Editing an antibody Fv against a Tox-PL-2 domain

The site on the Tox-PL-2 domain-containing protein from Flavihumibacter sp. CACIAM 22H1 poses a mixed chemical problem. Its strands carry leucine and isoleucine side chains, its glycines leave the main chain accessible, and charged and amide groups lie among them. A binder has to cover the greasy parts while finding partners for the polar groups it shields from water. All structures and outcomes here are computational predictions, and none comes from an assay.

Target sequence: MPDGRDVSKIVKGAGGEVRIFEINIGKNGLIGTPTKQLADNGMHRYVEVSIGNEVRIYDNFHPDGILKNDYIKEIGGIINGRIIEGEELIKSAKLIK

Starting Fv: VH: QVQLVQSGAEVKKPGSSVKVSCKASGGTLSRSTVSWVRQAPGQGLEWMGWIYPGDGRTNYAQKFQGRVIITADESSNTAYMELNSLKSEDTAVYYCAKLHSDEDYDSDSDPYYALDIWGQGTMVTVSS VL: DIVLTQTPLSLPVSLGDQASISCRSSQSLQSGSGSLLLHWYLQKPGQSPKLLIYKVSNRFSGVPDRFSGSGSGTDFTLKISRVEAEDLGVYFCSQANMRFRLTFGAGTKLELK

Predicted starting complex, target first:
């Protein structure tokens, strides 16, 4: 995870925004991509960087960033018999910073 | 304990469709993802897709995309699988199975993330 | 999709033998958190599959302790320490991803010599 203070200053200097979000689907929830599991405690943090019309997501599996729309297509979760798709996961995310 | 009871065996002609039902008793399907899995005679298991009956969302295996329709009716506690444009290679036993869920889930629960309850299977024979 | 290759496809045994069944995945199955969704099912003759081992090594309710699962990455194993008549049937490994798209191995038939 990049240092939020340094990245935020650089991004704001370019006219953009940096935000940190947390997904929480409940204890023992699984969050991941089709090939990799991001979390097994139901909690996952990511950084959203917006510059102009482009929004990119950064997390442990996307250190160079991924377009938000592509992230939504890739991420998923499972808790107690319910499968949660990326749009719902992202809509449920809470702003931390 | 939830039990899954499937509709009876069917004999179909090539080009037709089949719709298999999967009724739950002893619990509700609305909070449990249901998968359909088939098994051709003497062959292994092949996942076809799942449905979450609580909101109707589905996900299909690529092989069956465009031919399979999985639905659920919450009022009858029943899931359905419809397979269209049948061919002789679709001759198989079709199973429904549910993803593990606890009705009184709490923070100490540890769901298995596996298909823990299976229906008895429905034989579909497609004769050319 | 991830392909699971089981070996052997047929495993003839005598009662009391130890049995070992391999499941190999086409891609390394990785979990940063340790909850790997690799499971084993047993299908006895004329029956539906039943869950036997979940998450690599956990025995499902009612499964005797002569059954054990292990493995990581690409290589997974189911062992039976002493085969009994009720253990005969076809064993399938399966894997799921976070969107619960499943694949199964082709099965290993455990049968009497």
């Amino acid at each position: 995870m990049p240092d939020g203070r340094d990245v935020s200053k650089i991004v704001k200097g370019a006219g953009g925004e940096v935000r940190i979000f947390e997904i929480n689907i409940g204890k023992n929830g699984l969050i991941g991509t089709p090939t990799k599991q991001l979390a097994d405690n139901g909690m996952h943090r990511y950084v959203e960087v917006s510059i102009g019309n482009e929004v990119r997501i950064y997390d442990n599996f996307h250190p160079d960033g991924i377009l938000k729309n592509d992230y939504i297509k890739e991420i998923g979760g499972i808790i107690n018999g319910r499968i949660i798709e990326g749009e719902e996961l992202i809509k449920s995310a809470k702003l931390i910073k | 304990q939830v039990q899954l009871v499937q509709s009876g065996a069917e004999v179909k002609k090539p080009g037709s469709s089949v719709k298999v039902s999967c009724k739950a008793s002893g619990g509700t399907l609305s909070r449990s993802t249901v998968s359909w899995v088939r098994q051709a005679p003497g062959q292994g298991l092949e996942w076809m897709g799942w449905i979450y009956p609580g909101d109707g969302r589905t996900n299909y295996a690529q092989k069956f995309q465009g031919r399979v329709i999985i639905t659920a009716d919450e009022s009858s506690n029943t899931a359905y699988m419809e397979l269209n444009s049948l061919k002789s290679e679709d001759t198989a036993v079709y199973y429904c199975a549910k993803l593990h869920s606890d009705e009184d889930y709490d923070s100490d629960s540890d769901p298995y993330y596996a298909l823990d309850i299976w229906g008895q299977g429905t034989m579909v024979t497609v004769s050319s | 999709d991830i392909v699971l290759t089981q070996t052997p496809l047929s495993l003839p045994v005598s009662l009391g033998d130890q049995a070992s069944i391999s499941c190999r995945s086409s891609q390394s199955l990785q979990s940063g958190s340790g909850s790997l969704l690799l499971h084993w099912y047993l299908q006895k003759p004329g029956q539906s599959p039943k869950l036997l081992i979940y998450k690599v090594s956990n025995r499902f309710s009612g499964v005797p302790d002569r059954f054990s699962g292990s493995g990581s990455g690409t290589d997974f194993t189911l062992k039976i320490s002493r085969v009994e008549a009720e253990d005969l049937g076809v064993y399938f490994c399966s894997q799921a991803n976070m969107r619960f798209r499943l694949t199964f191995g082709a099965g290993t038939k455990l049968e009497l010599k």

Numbering runs sequentially along each chain and follows no antibody scheme. At the start, the heavy-chain loops mainly meet target K27, N28 and I78 to I83, while the light-chain loops mainly cover target L30 to Q37. Each mutant is built on and compared with the reference, the best design so far.

1. Heavy-chain Y52N + S107T. Y52, in CDR-H2, rests against target R82, and S107, in CDR-H3, has a backbone hydrogen bond with target K27. In the evaluation, the pair neither helps nor hurts predicted binding. N52 bonds to the backbone of target I83 as heavy-chain R57 gives up that role, and T107 shifts its bond to target N28. These exchanges may roughly cancel. The starting design remains the reference.

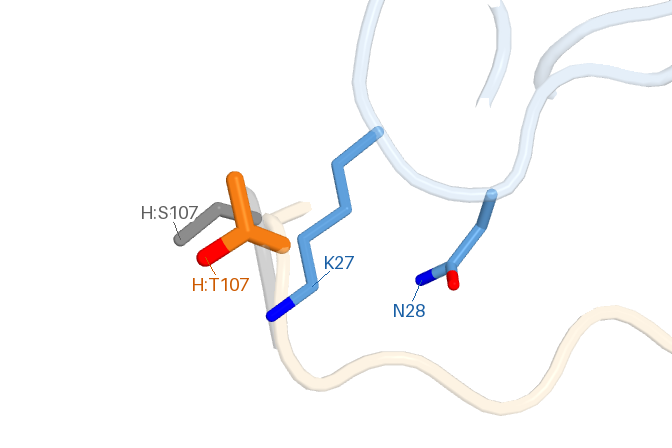
Heavy-chain S107T beside target K27 and N28, with the old side chain gray, the new one orange and target residues blue. These views use one predicted model apiece and draw its polar contacts as dashes; the discussion ignores those that don't recur across predictions.

2. Heavy-chain S109G + D110E + light-chain S31V. S109 has a backbone hydrogen bond with target N28, D110 grazes the same residue, and S31 lies against target Q37. This variant is predicted to lose much of its affinity. It cannot be placed reliably on the target, so no contacts explain the loss. Glycine might loosen CDR-H3, but the edits cannot be separated.

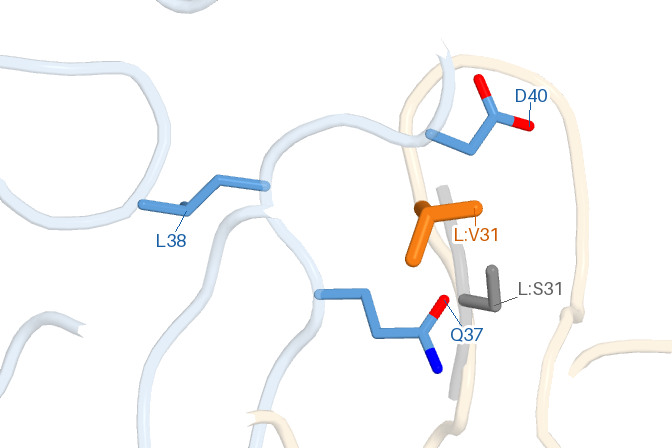
Light-chain S31V with target Q37, L38 and D40.

3. Heavy-chain S101T. This CDR-H3 serine sits against target N80. Against the reference, S101T is predicted to leave the Fv a poorer binder. Threonine touches target N80 and G81, but the backbone bonds from heavy-chain T33 to target G81 and from heavy-chain D102 to target N80 disappear. In this version of the loop, the added methyl probably disturbs the fit around the target's turn.

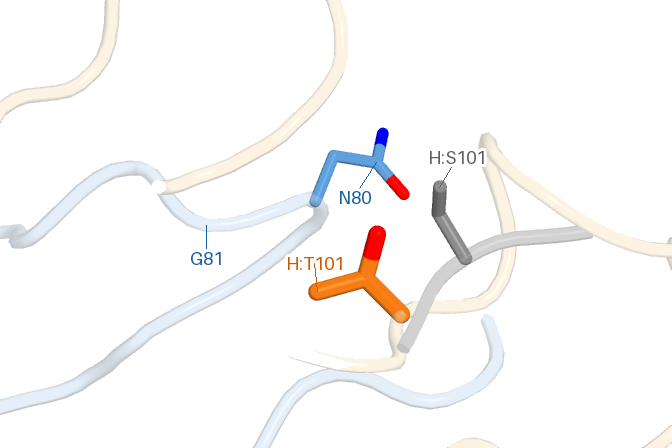
Heavy-chain S101T with target N80 and G81, the old binder laid onto the new pose.

4. Light-chain R99I. The CDR-L3 arginine hydrogen-bonds to the backbone of target K73. The computed call on R99I: worse. Isoleucine lies against target G77 and I78, while light-chain F100 loses contact with that I78. The likely cost is giving up a polar interaction for a hydrophobic contact that a neighbour already supplies.

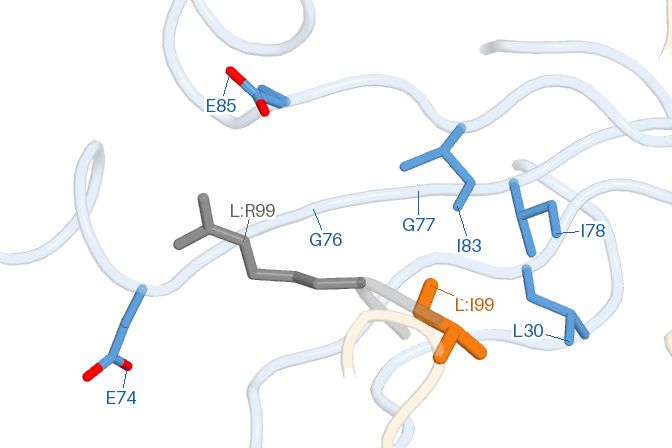
Light-chain R99I among target residues including E74, G77, I78 and E85.

5. Heavy-chain S32A + Y113F + light-chain N97R. S32 skims target G81, Y113 bonds to the backbone of target N28 and covers target L30 and I78, and N97 meets target P34. After these edits, the Fv is expected to bind far more loosely. No dependable complex emerges. Removing the tyrosine hydroxyl and putting a long cation into CDR-L3 are both plausible causes, and neither is isolated.

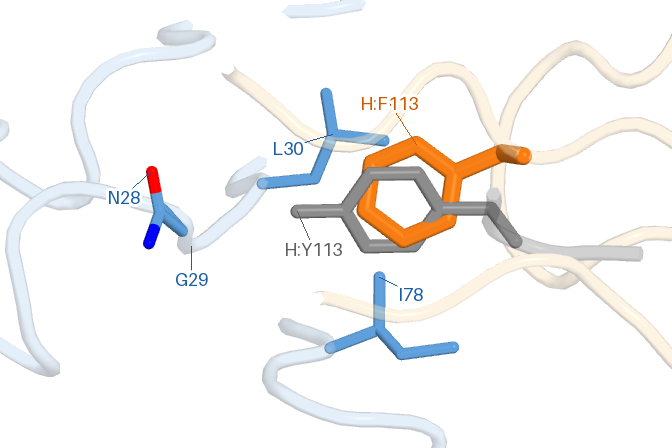
Heavy-chain Y113F with target N28, G29, L30 and I78.

6. Light-chain R99H. The reference still has the arginine bonded to the backbone of target K73. When evaluated, R99H helps predicted binding. Histidine hydrogen-bonds to the backbone of target E74 and to target E85, and light-chain S33 gains a bond to target D40. A compact polar ring seems to suit this acidic edge better than long arginine or nonpolar isoleucine. This mutant becomes the reference.

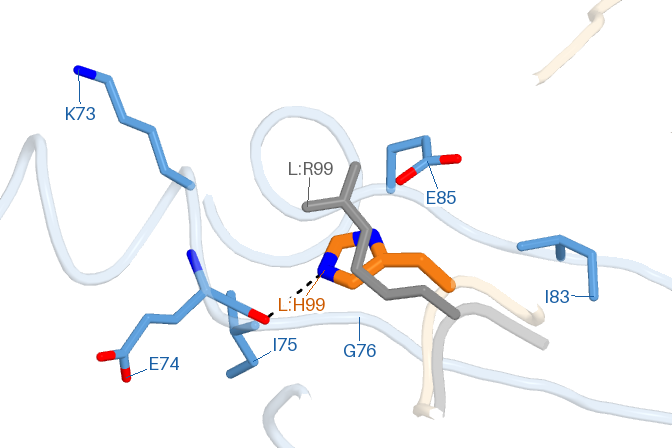
Light-chain R99H among target residues including K73, E74 and E85.

7. Heavy-chain D102N + light-chain L29D + M98F. D102 has a backbone bond with target N80, and L29 brushes target T35. M98, in light-chain CDR-L3, lies over target L30, I31, G32 and G76 and pairs its backbone with target G77. The variant gains predicted affinity. F98 keeps the backbone pairing and covers target L30 to G32, K36 and Q37, N102 retains its bond, and D29 has no lasting contact. Light-chain L36 and L37 gain contacts with target L30 and I78, respectively. The flat ring may fit the strands better, though it cannot take sole credit. All three edits enter the reference.

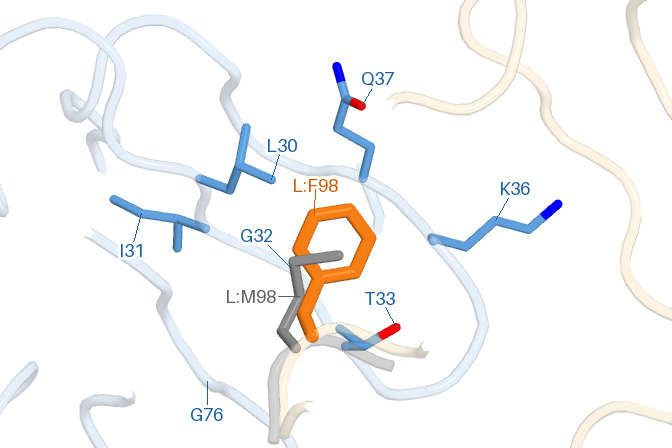
Light-chain M98F among target residues including L30, I31, G32, K36 and Q37.

8. Heavy-chain H100A + S101T + light-chain S33D. H100 shares a main-chain hydrogen bond with target G81, S101 touches target N80, and S33 now has no persistent partner. Against the reference, the combination is predicted to make a poorer binder. A100 loses the bond, T101 stays against target N80, and D33 grazes target Q37. A weaker hold on the target's turn is a reasonable inference, with the blame unresolved.

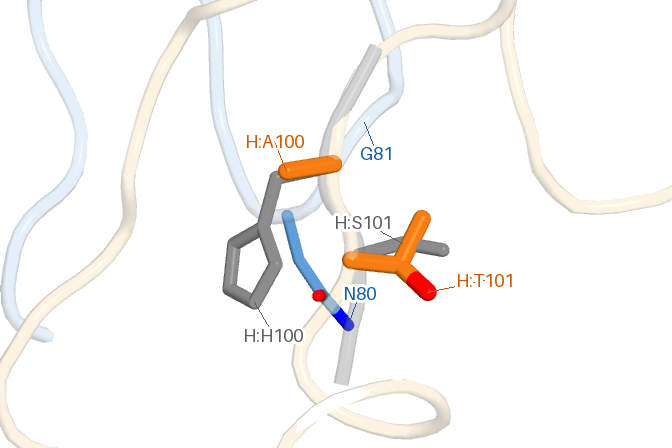
Heavy-chain H100A + S101T with target N80 and G81.

9. Light-chain S33D. This CDR-L1 serine makes no sustained contact with the target. The computed call on S33D: no real difference. Aspartate only brushes target Q37, and a salt bridge between heavy-chain D108 and target K27 goes without evident cost. This suggests that the loss in mutant 8 comes from its heavy-chain edits. The reference keeps serine.

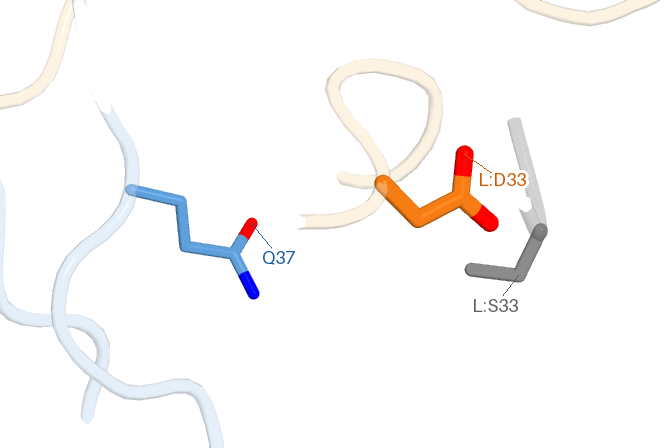
Light-chain S33D with target Q37, the old binder laid onto the new pose.

10. Heavy-chain L99H + S101T + light-chain H99Y. L99 and S101 rest against target G81 and N80, respectively. Light-chain H99 touches target P34 and G76 and bonds to target E85 and the E74 backbone. After these edits, modelled binding is far looser. The pose is too uncertain to give contacts. Tyrosine may be too long for histidine's hydrogen bonds, or a polar ring may fit poorly beside target G81.

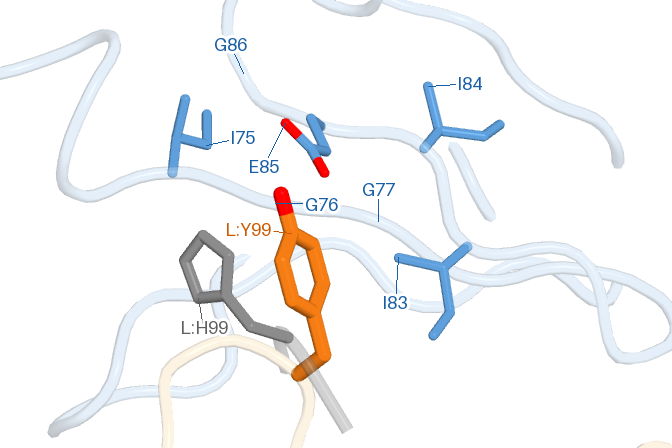
Light-chain H99Y among target residues including I75, G76 and E85.

11. Light-chain N97P. The CDR-L3 asparagine lies against target P34. On evaluation, N97P badly hurts predicted binding. Proline still touches that residue, but light-chain L37 leaves target L30 and I78, and heavy-chain H100 loses its bond to target G81. Asparagine probably supports a loop shape on which other contacts depend. Proline, with its constrained ring and no backbone NH, would be a poor substitute.

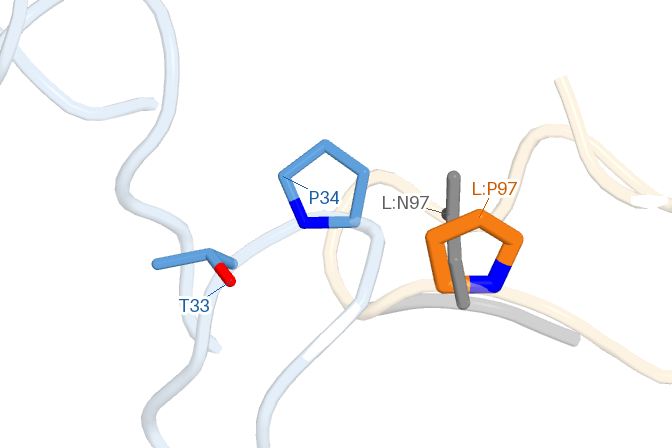
Light-chain N97P with target T33 and P34.

12. Heavy-chain S101T + P111L. Within CDR-H3, S101 contacts target N80 and P111 contacts target N28. This variant is predicted to gain affinity. L111 spans target N28 and N80, T101 only skims target N80 and G81, and heavy-chain Y113 regains target I78. Since S101T alone is unfavorable in mutant 3, leucine bridging the two target loops is the likelier benefit, although the backgrounds differ and the edits may cooperate. Both enter the reference.

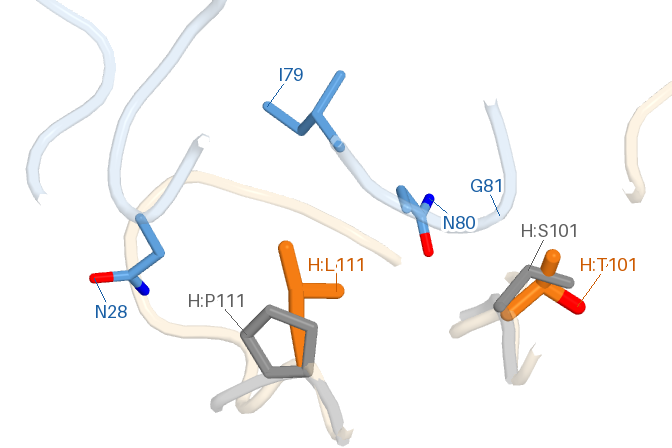
Heavy-chain S101T + P111L with target N28, I79, N80 and G81.

13. Heavy-chain L111P + light-chain S33D + L38F. L111 bridges target N28 and N80, S33 grazes target D40, and light-chain L38 has no regular target contact. Against the reference, these edits are predicted to leave a weaker binder. The restored proline only brushes the two asparagines, and neither light-chain replacement engages the target. Losing the leucine bridge is the likely cause, though L38F could contribute.

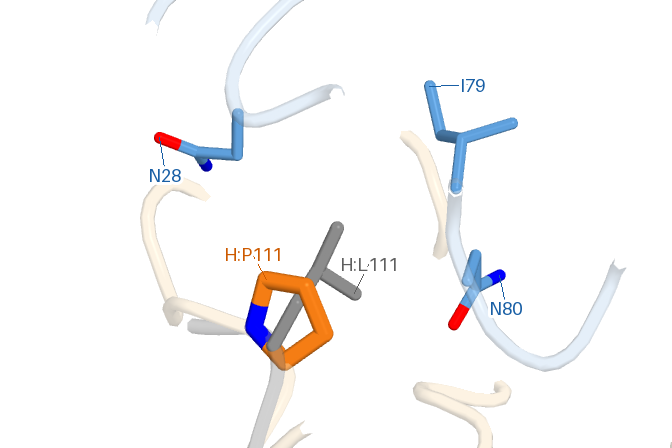
Heavy-chain L111P with target N28, I79 and N80.

14. Heavy-chain H100A + light-chain S28K + V56A. H100 pairs its backbone with target G81, while light-chain S28 and V56, in CDR-L1 and CDR-L2, have no stable target partners. The computed call on this combination: worse. A100 keeps the backbone bond and K28 skims target T35, but light-chain Q30 and L37 lose target K36 and I78, respectively. The effect may be indirect, and this mutant cannot assign it to one edit.

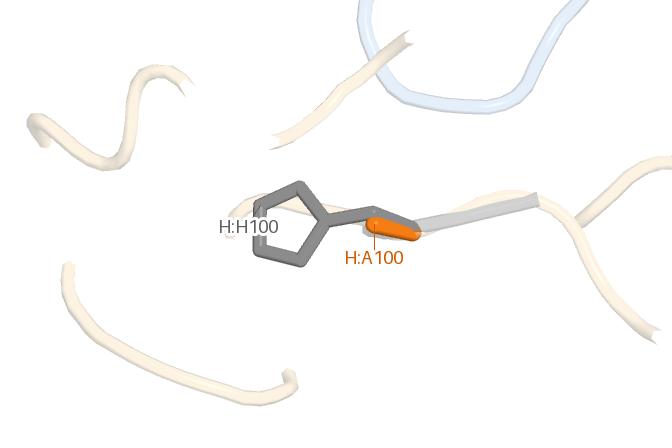
Heavy-chain H100A, with no target residue close enough to be drawn.

15. Heavy-chain H100A. The histidine, whose main chain bonds to target G81, is now changed alone. After H100A, the Fv is expected to bind more loosely. The bond survives, yet heavy-chain L111 loses target N80 and heavy-chain Y113 loses target I78. The histidine side chain probably braces CDR-H3, which would also fit the losses in mutants 8 and 14.

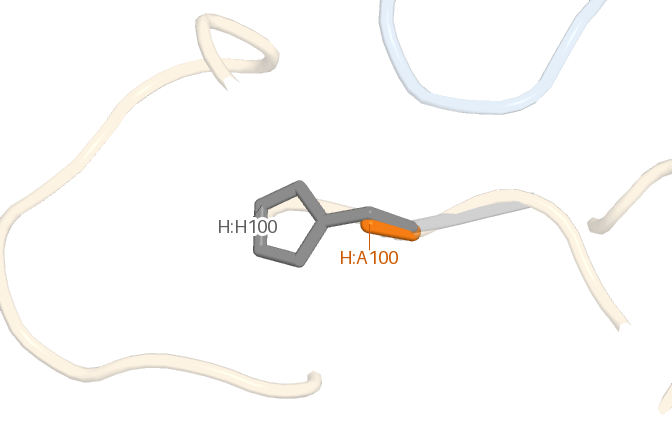
Heavy-chain H100A, with no target residue near enough to appear.

16. Heavy-chain Y105Q + Y113F + light-chain N97L. Y105 bonds to the backbone of target K27 and covers target I79 and N80. Y113 bonds to the backbone of target N28 and covers target L30 and I78, while N97 meets target P34. The variant suffers a large loss of predicted affinity. Q105 disengages, F113 lacks the hydrogen bond and lies against target I78 and I83, and L97 scarcely reaches target P34. The tyrosines likely help by combining ring packing with hydrogen bonding, but the light-chain edit may share the blame.

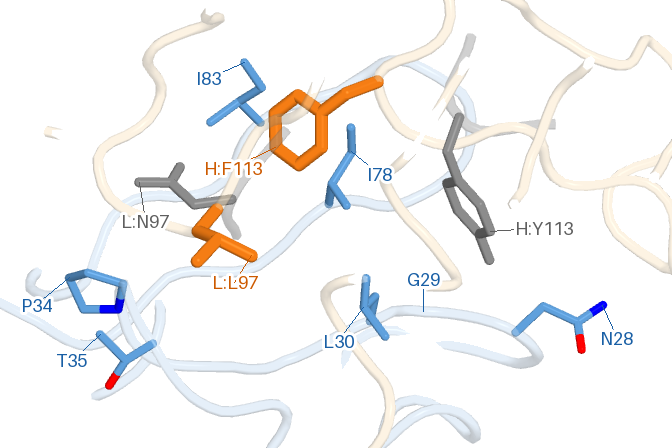
Heavy-chain Y113F + light-chain N97L among target residues including N28, L30, P34, I78 and I83.

17. Light-chain L38F. This CDR-L1 leucine has no lasting contact with the target. Against the reference, L38F is predicted to leave binding essentially unchanged. Phenylalanine finds no target partner either, and leucine stays. With light-chain S33D also neutral on an earlier reference, heavy-chain L111P is the best explanation for mutant 13.

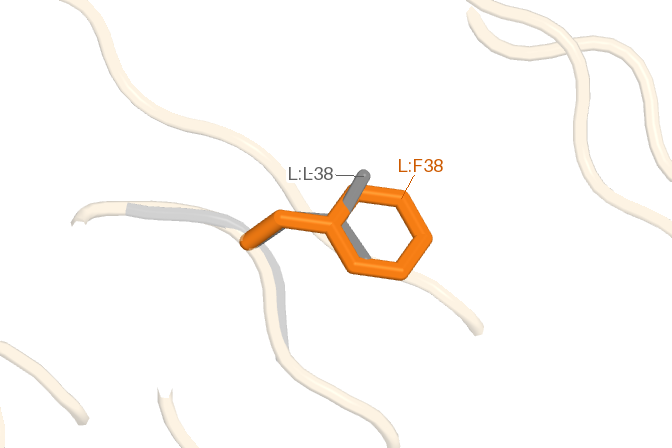
Light-chain L38F, with no target residue close enough to be drawn.

18. Heavy-chain D116I. The aspartate sits at the base of CDR-H3, without a consistent target contact. The computed call on D116I: worse. Isoleucine also stays off the target, while heavy-chain N102 gains contact with target N80 and light-chain Q30 loses target K36. These shifts do not clearly explain the result. Aspartate may help stabilize the loop base, and the reference keeps it.

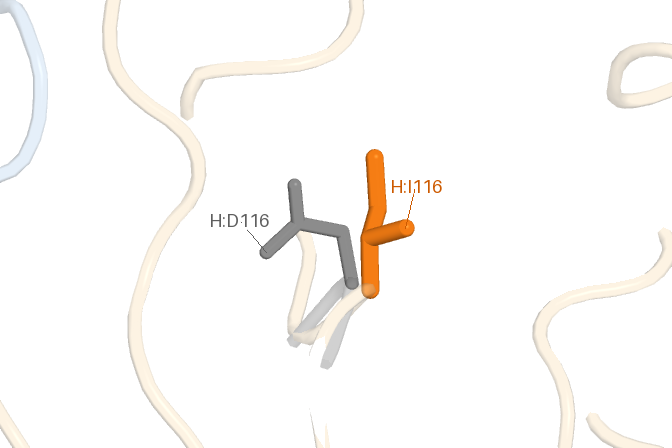
Heavy-chain D116I, with no target residue near enough to appear.

The best design is mutant 12, which carries heavy-chain S101T + D102N + P111L and light-chain L29D + M98F + R99H. It is predicted to bind far better than the starting Fv, and its interface is modelled with confidence.

Final Fv: VH: QVQLVQSGAEVKKPGSSVKVSCKASGGTLSRSTVSWVRQAPGQGLEWMGWIYPGDGRTNYAQKFQGRVIITADESSNTAYMELNSLKSEDTAVYYCAKLHTNEDYDSDSDLYYALDIWGQGTMVTVSS VL: DIVLTQTPLSLPVSLGDQASISCRSSQSDQSGSGSLLLHWYLQKPGQSPKLLIYKVSNRFSGVPDRFSGSGSGTDFTLKISRVEAEDLGVYFCSQANFHFRLTFGAGTKLELK

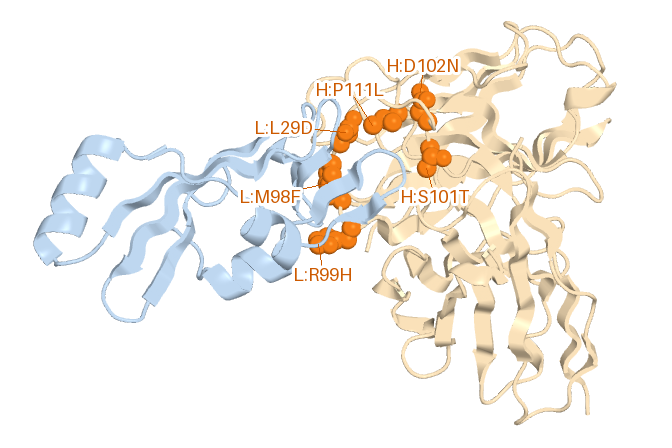
The whole final complex, with the target pale blue, the binder pale orange and the side chains that differ from the start as orange spheres.

The predictions favor a binder that holds the target's N80 and G81 turn through backbone hydrogen bonds, here from heavy-chain T33, H100 and N102. Nearby, they favor leucine at heavy-chain 111, spanning target N28 and N80. The tyrosines at heavy-chain 105 and 113 look worth keeping for their bonds to the target K27 and N28 backbone, although neither is tested alone.

Over the strands, the favored design uses hydrophobic side chains: light-chain L36, L37, F98 and F100 and heavy-chain W50 together cover target L30, I78 and I83. Beside target E74 and E85, the predictions prefer a compact hydrogen-bonding side chain, histidine, at light-chain 99.

The predictions disfavor isoleucine at that position and proline at light-chain 97, where every mutant lacking asparagine fares much worse. Threonine at heavy-chain 101 is unfavorable alone and appears in an improvement only alongside heavy-chain L111. They also disfavor heavy-chain H100A and D116I, which remove side chains that seem to shape CDR-H3 while making little direct contact with the target.